# Substitutions in a nanobody designed against a YokE-like PH domain

The starting design is a 113-residue nanobody, modelled against the strands of a YokE-like PH domain-containing protein from Paenisporosarcina. Every structure and effect described here is a prediction, and none rests on measurement.

Target sequence: MNKEQHAMIVYTEVERKIDFYYKLQKIATHHELTITSENVTTARTKFTLNQVLDVSYRPFSSEAGILYLHTNQGVFPFNIHSNPQTFIDTFRSFK

Starting nanobody: QVQLQESGGGLVQPGGSLRLSCAASGTLADLFLLGWYRQAPGKERELVASIFDDGEAFYAESVEGRFTISRDNVKNTLYLQMNSLKPEDTAMYYCRDEESGSWGQGTQVTVSS

Predicted structure:
Amino acid sequence: MNKEQHAMIVYTEVERKIDFYYKLQKIATHHELTITSENVTTARTKFTLNQVLDVSYRPFSSEAGILYLHTNQGVFPFNIHSNPQTFIDTFRSFK
Amino acid sequence: QVQLQESGGGLVQPGGSLRLSCAASGTLADLFLLGWYRQAPGKERELVASIFDDGEAFYAESVEGRFTISRDNVKNTLYLQMNSLKPEDTAMYYCRDEESGSWGQGTQVTVSS
């Protein structure tokens, strides 16, 4: 099945792990938040567009902030380090 | 440790109104993002509306224009004003602190003639 990805933004998650030597590690992992004409997809969940009420963004610096997906299953935060405007505009073009 | 308690549910006729309240036992004013959810029989729980600490609000399409979410940080209370109620709005309604994931116990809203 061919799907055209219309927008993508990278978000980070920080995970705490205890390594083989029993030392606490903080590991940053990168994931994609993508949107197509049918879906908004995270590392954990694939939402249909109808399941997403809105997308909002709260910056805490000029280059970083938190993007929120307001969904029928909850409001989910995503730490991003790029401008989300293209992602938000694309989402709104499908509503 | 925040405890949430909903109230204001009840039986109402179509076209009627109800105002739900969600009281916190702790300091609601420090809660950044709050939501109202509902779960109808046989359906998944769904977000109805959400509100940030500065009052910016977001609504499900099915309730936009009929429901209003608000918060009073002085009274430590979250509200959902529900107007023009329809049978489809029948559900158990829950408030949630989105940061902690804490839920209230729910209040039943039944819309029937």

Residues are numbered sequentially along each chain, without an antibody numbering scheme.

The nanobody's CDR2 directs Asp53, Asp54 and Glu56 toward target Arg58. Its Phe52 lies against target Arg58, Tyr68 and His70, its Phe58 covers target Asp54, Ser56 and His70, and its Ser50 hydrogen-bonds to that histidine. Nanobody Leu33 and Glu98 meet target Val75, while framework Leu47 makes a backbone hydrogen bond with target Asn72.

Each round alters the parent sequence, meaning the best design so far. Substituted residues always belong to the nanobody.

## Round 1: Asp54 to Tyr

Once Asp54 becomes Tyr, the predicted interaction is severely undermined. This CDR2 aspartate forms a salt bridge with target Arg58, and the variant has no reliable binding orientation. Exchanging a compact carboxylate for a large neutral ring probably sacrifices a useful charge pair.

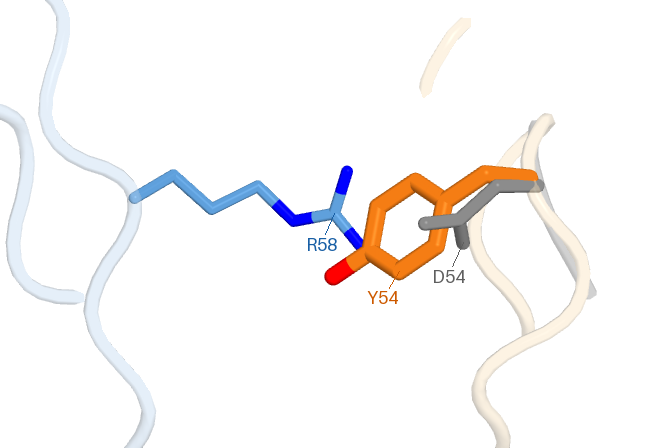
Asp54 to Tyr, overlaid on the parent's pose near target Arg58, with the old side chain gray, the new one orange and target residues blue. Here and below, any dashes link polar atoms that lie close in one sampled model; the description keeps to bonds found in a majority of the models.

## Round 2: Phe52 to Met

The Phe52 to Met variant is predicted to bind worse. The CDR2 ring rests against target Arg58, Tyr68 and His70, whereas methionine only grazes target Ser56. Nanobody Phe32 gains contact with target Arg58, but the salt bridges from nanobody Asp54 and Glu56 disappear, as does the contact between nanobody Leu47 and target His70. A flat, rigid ring seems to organize this region better than a flexible chain.

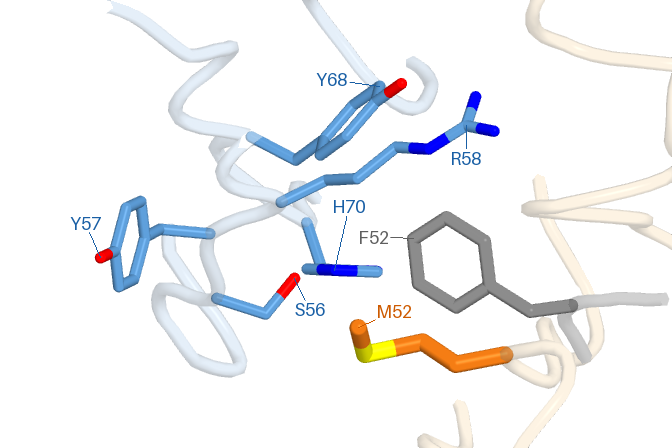
Phe52 to Met beside target Ser56, Tyr57, Arg58, Tyr68 and His70.

## Round 3: Phe32 to Leu

The computed effect of Phe32 to Leu is favorable for binding. Both side chains at this CDR1 position merely brush target Arg58 and Tyr68, so the contacts do not explain the gain. Leu32 enters the parent sequence.

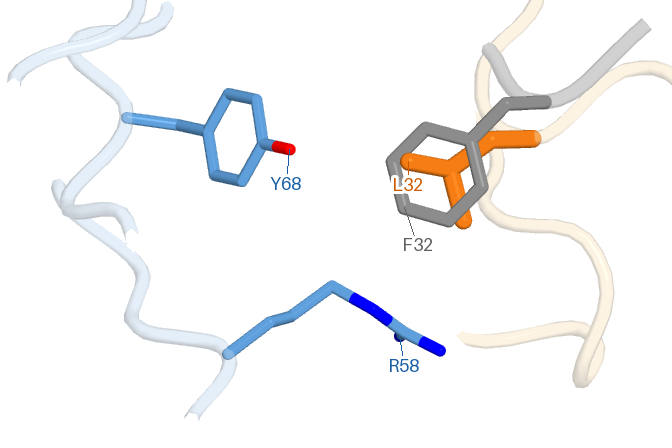
Phe32 to Leu near target Arg58 and Tyr68.

## Round 4: Phe58 to Gly

Phe58 to Gly is predicted to be highly detrimental. The CDR2 phenylalanine covers target Asp54, Ser56 and His70; with glycine, the model finds no convincing complex. Glycine removes the entire side chain and loosens the backbone, and either could contribute.

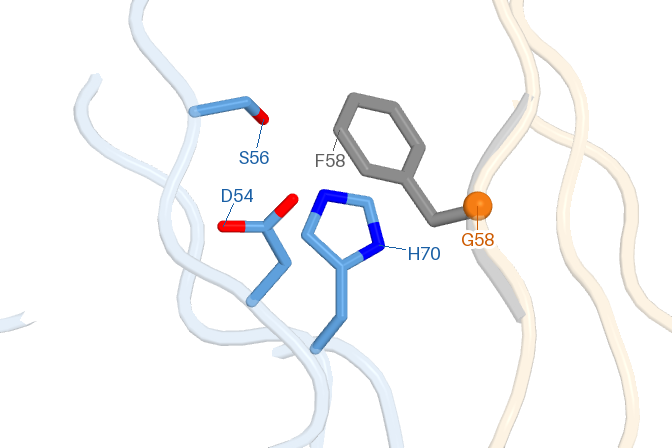
Phe58 to Gly, overlaid on the parent's pose by target Asp54, Ser56 and His70.

## Round 5: Leu33 to Gly, Phe52 to Tyr and Asp54 to Glu

Relative to the parent sequence, a variant combining Leu33 to Gly, Phe52 to Tyr and Asp54 to Glu probably binds far worse. Its placement on the target is uncertain. The substitutions remove the leucine that meets target Tyr68 and Val75, add a hydroxyl to the ring beside target His70, and lengthen an acid paired with target Arg58. Their separate effects cannot be distinguished.

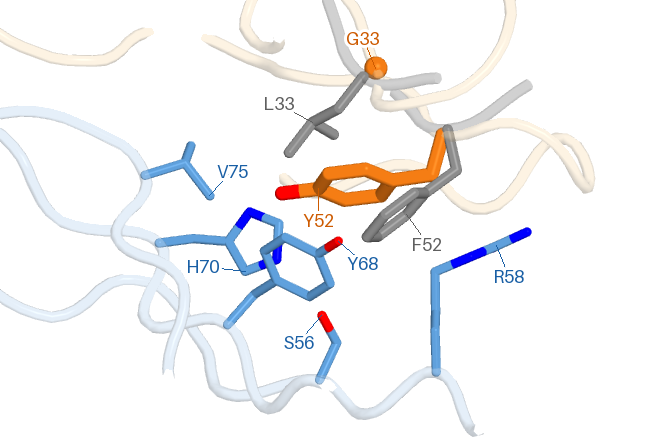
Phe52 to Tyr and Leu33 to Gly, overlaid on the parent's pose with target Ser56, Arg58, Tyr68, His70 and Val75.

## Round 6: Phe58 to Ser

With Phe58 changed to Ser, the modelled interaction is strengthened. Serine gives up the ring's broad coverage but still touches target Asp54 and now hydrogen-bonds to it. Given the glycine result, this position appears to favor a small side chain over either a large ring or none. Ser58 is carried forward.

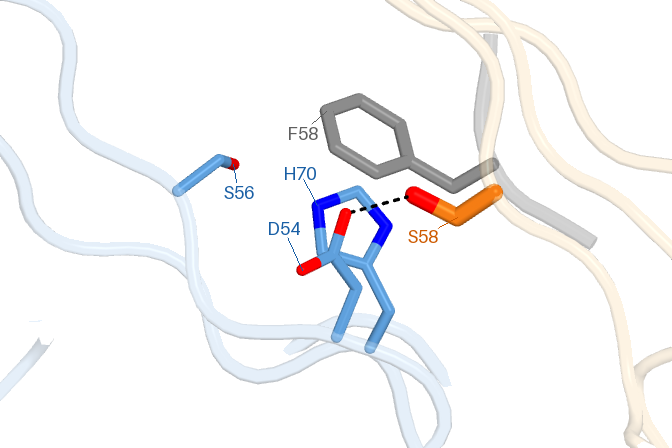
Phe58 to Ser beside target Asp54, Ser56 and His70.

## Round 7: Leu32 to Phe, Glu56 to Arg and Ser58 to Phe

The variant carrying Leu32 to Phe, Glu56 to Arg and Ser58 to Phe is expected to bind much worse. No dependable docking emerges. Two substitutions undo earlier gains, and the third puts a positive charge in place of a glutamate paired with target Arg58. All three may contribute.

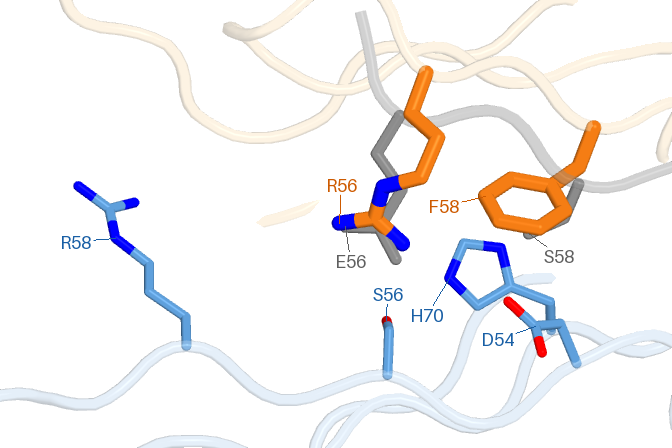
Ser58 to Phe and Glu56 to Arg with target Asp54, Ser56, Arg58 and His70.

## Round 8: Leu32 to Trp

The predicted effect of Leu32 to Trp is strongly unfavorable. Leucine hardly reaches target Tyr68, while tryptophan packs against it, so added contact is no guarantee of improvement. Since leucine also outperforms phenylalanine, aromatic bulk may sit poorly in this part of CDR1.

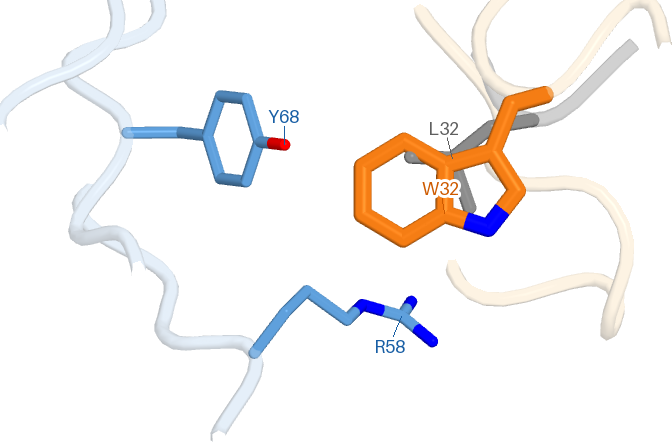
Leu32 to Trp near target Arg58 and Tyr68.

## Round 9: Leu33 to Phe

Leu33 to Phe is computed to be very detrimental. The CDR1 leucine fits against target Tyr68 and Val75, but the variant cannot be positioned with confidence. Both residues are hydrophobic, which suggests that shape matters here.

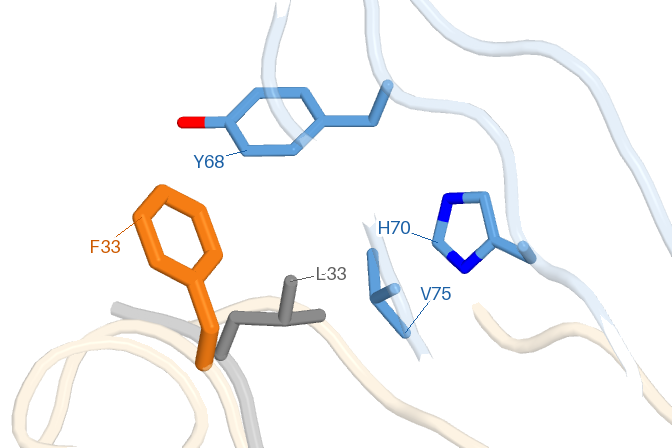
Leu33 to Phe, overlaid on the parent's pose by target Tyr68, His70 and Val75.

## Round 10: Glu56 to Arg

Compared with the parent sequence, Glu56 to Arg probably binds far worse. The CDR2 glutamate forms a salt bridge with target Arg58, despite also lying near target Asp54, a like charge. Arginine instead brings a positive charge close to target Arg58, and this switch from attraction to repulsion is the likely cause. It may also explain much of round 7.

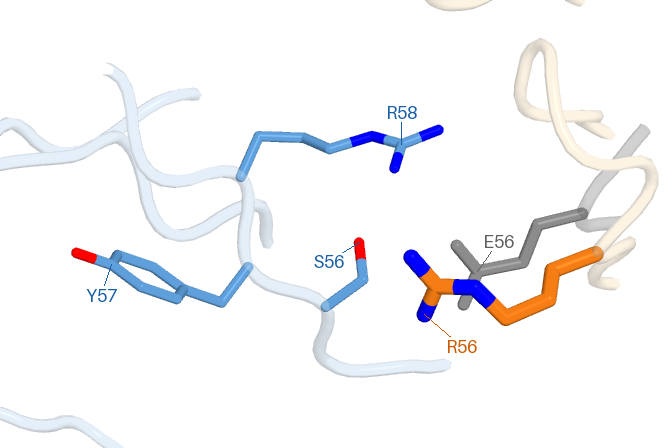
Glu56 to Arg beside target Ser56, Tyr57 and Arg58.

## Round 11: Glu56 to Arg, Ser58 to Phe and Glu99 to Arg

Once Glu56 to Arg, Ser58 to Phe and Glu99 to Arg are made together, the predicted interaction is greatly weakened. The binding orientation becomes unclear. The first two substitutions remove partners of target Arg58 and Asp54, respectively, and each residue introduced has already fared worse there. Glu99 in CDR3 has no consistent target contact, and its role remains unresolved.

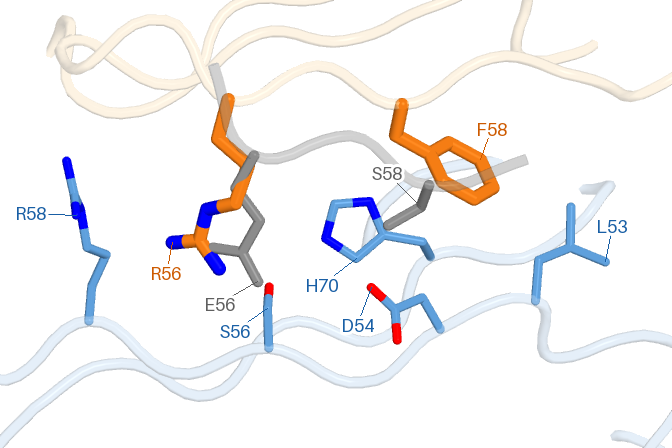
Ser58 to Phe and Glu56 to Arg with target Leu53, Asp54, Ser56, Arg58 and His70.

## Round 12: Ser58 to Ala

The Ser58 to Ala variant is predicted to bind about as well as the parent sequence. Alanine keeps the contact with target Asp54 but cannot form the hydrogen bond. The benefit in round 6 therefore seems to come mainly from small size. Ser58 stays.

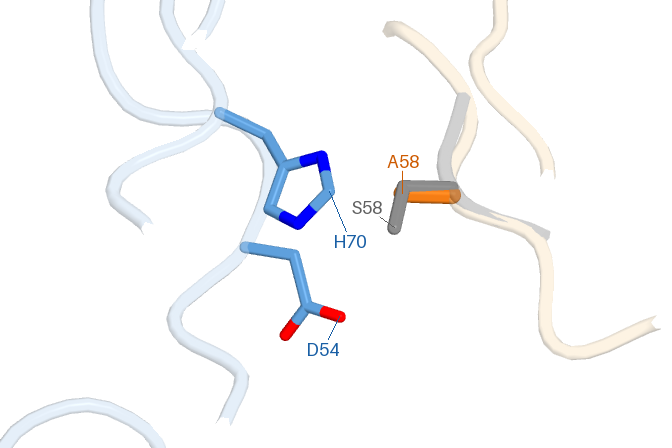
Ser58 to Ala near target Asp54 and His70.

## Round 13: Asp53 to Asn, Tyr59 to Trp and Glu98 to Trp

The joint effect of Asp53 to Asn, Tyr59 to Trp and Glu98 to Trp is predicted to favor binding. In CDR2, residue 53 by now only skims target Arg58, and residue 59 only skims target Leu53; neither substitution alters this. In CDR3, Glu98 touches only target Val75, whereas Trp98 spreads across target Tyr68, Val75 and Pro77 and hydrogen-bonds to the valine's backbone. Nanobody Leu33 loses its contact with target Tyr68.

An indole suits this largely nonpolar patch, making Trp98 a plausible source of the gain, although it is not tested alone. All three substitutions enter the parent sequence.

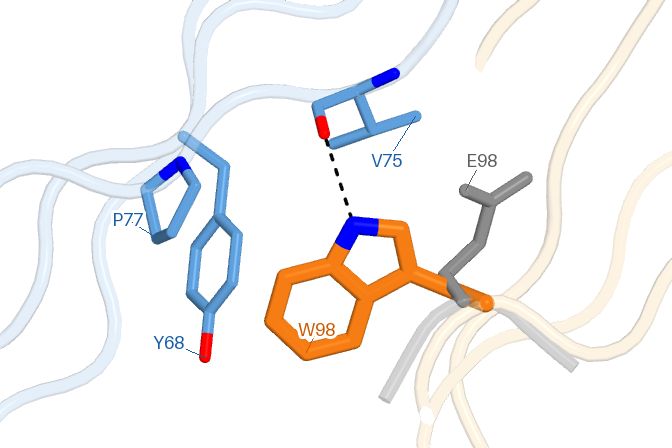
Glu98 to Trp with target Tyr68, Val75 and Pro77.

## Round 14: Asn53 to Tyr

The modelled verdict on Asn53 to Tyr is sharply negative. Asparagine makes only marginal contact with target Arg58, yet the variant lacks a well-defined bound position. Lost contact explains little; the large ring may disturb CDR2.

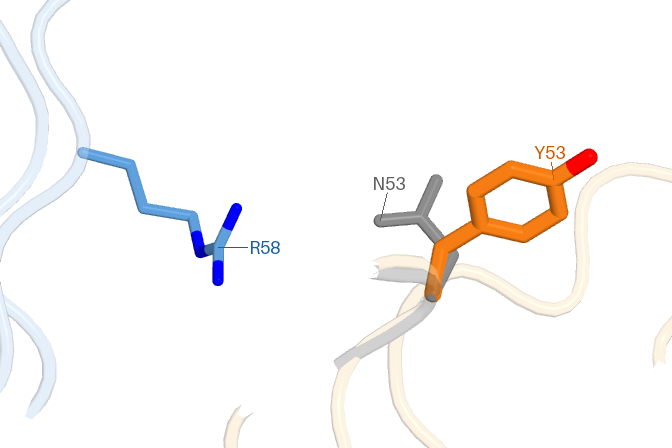
Asn53 to Tyr, overlaid on the parent's pose near target Arg58.

## Round 15: Ser50 to Lys, Asp54 to Asn and Trp59 to Tyr

Relative to the parent sequence, the combination of Ser50 to Lys, Asp54 to Asn and Trp59 to Tyr probably binds much worse. No trustworthy complex results. A long, charged lysine replaces the serine bonded to target His70, asparagine neutralizes a partner of target Arg58, and tyrosine returns to a position that scarcely meets target Leu53. The first two are plausible causes, but neither is isolated.

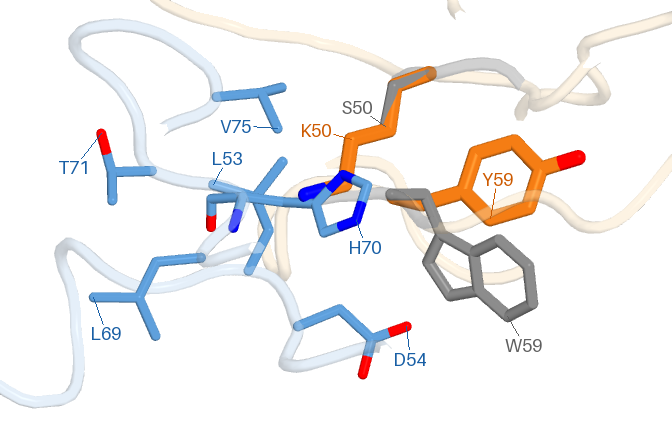
Ser50 to Lys and Trp59 to Tyr, overlaid on the parent's pose with target Leu53, Asp54, Leu69, His70, Thr71 and Val75.

## Round 16: Leu33 to Val

When Leu33 becomes Val, the computed interaction is badly undermined. Leucine rests on target Val75, while the variant finds no secure placement. Valine is shorter and branches nearer the backbone. Together with the phenylalanine result, this suggests a close requirement for leucine's shape.

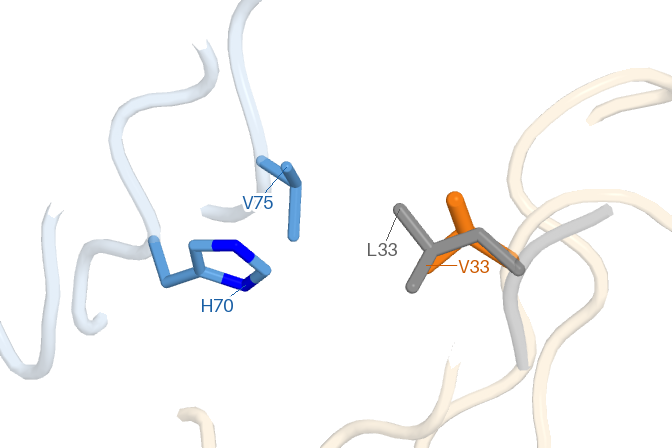
Leu33 to Val, overlaid on the parent's pose by target His70 and Val75.

## The resulting design

The best design comes from round 13 and carries Phe32 to Leu, Asp53 to Asn, Phe58 to Ser, Tyr59 to Trp and Glu98 to Trp. It is predicted to bind far better than the starting nanobody, with a confidently modelled interface.

Final nanobody: QVQLQESGGGLVQPGGSLRLSCAASGTLADLLLLGWYRQAPGKERELVASIFNDGEASWAESVEGRFTISRDNVKNTLYLQMNSLKPEDTAMYYCRDWESGSWGQGTQVTVSS

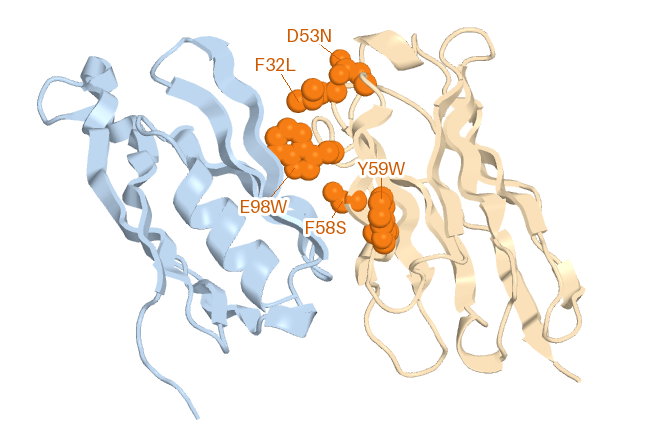
The whole final complex, with the target pale blue, the nanobody pale orange and side chains that differ from the start as orange spheres.

## What the target asks of a binder

The predictions favor acidic residues at nanobody positions 54 and 56, facing target Arg58, and phenylalanine at 52, against target Arg58, Tyr68 and His70. They favor serine or alanine at 58, beside target Asp54, and leucine at both 32 and 33, the latter on target Val75. Trp98 covers target Tyr68, Val75 and Pro77, though its support comes from a combined change.

Nanobody Ser50 retains its hydrogen bond to target His70. Framework Tyr37, Leu47 and Ala60 complete the interface at target Gly74, Thr71, Asn72 and Leu53, but their preferences are untested.

The predictions disfavor a positive charge at nanobody position 56, aromatic rings at 32, 33, 53 and 54, valine at 33, methionine at 52, and either glycine or phenylalanine at 58.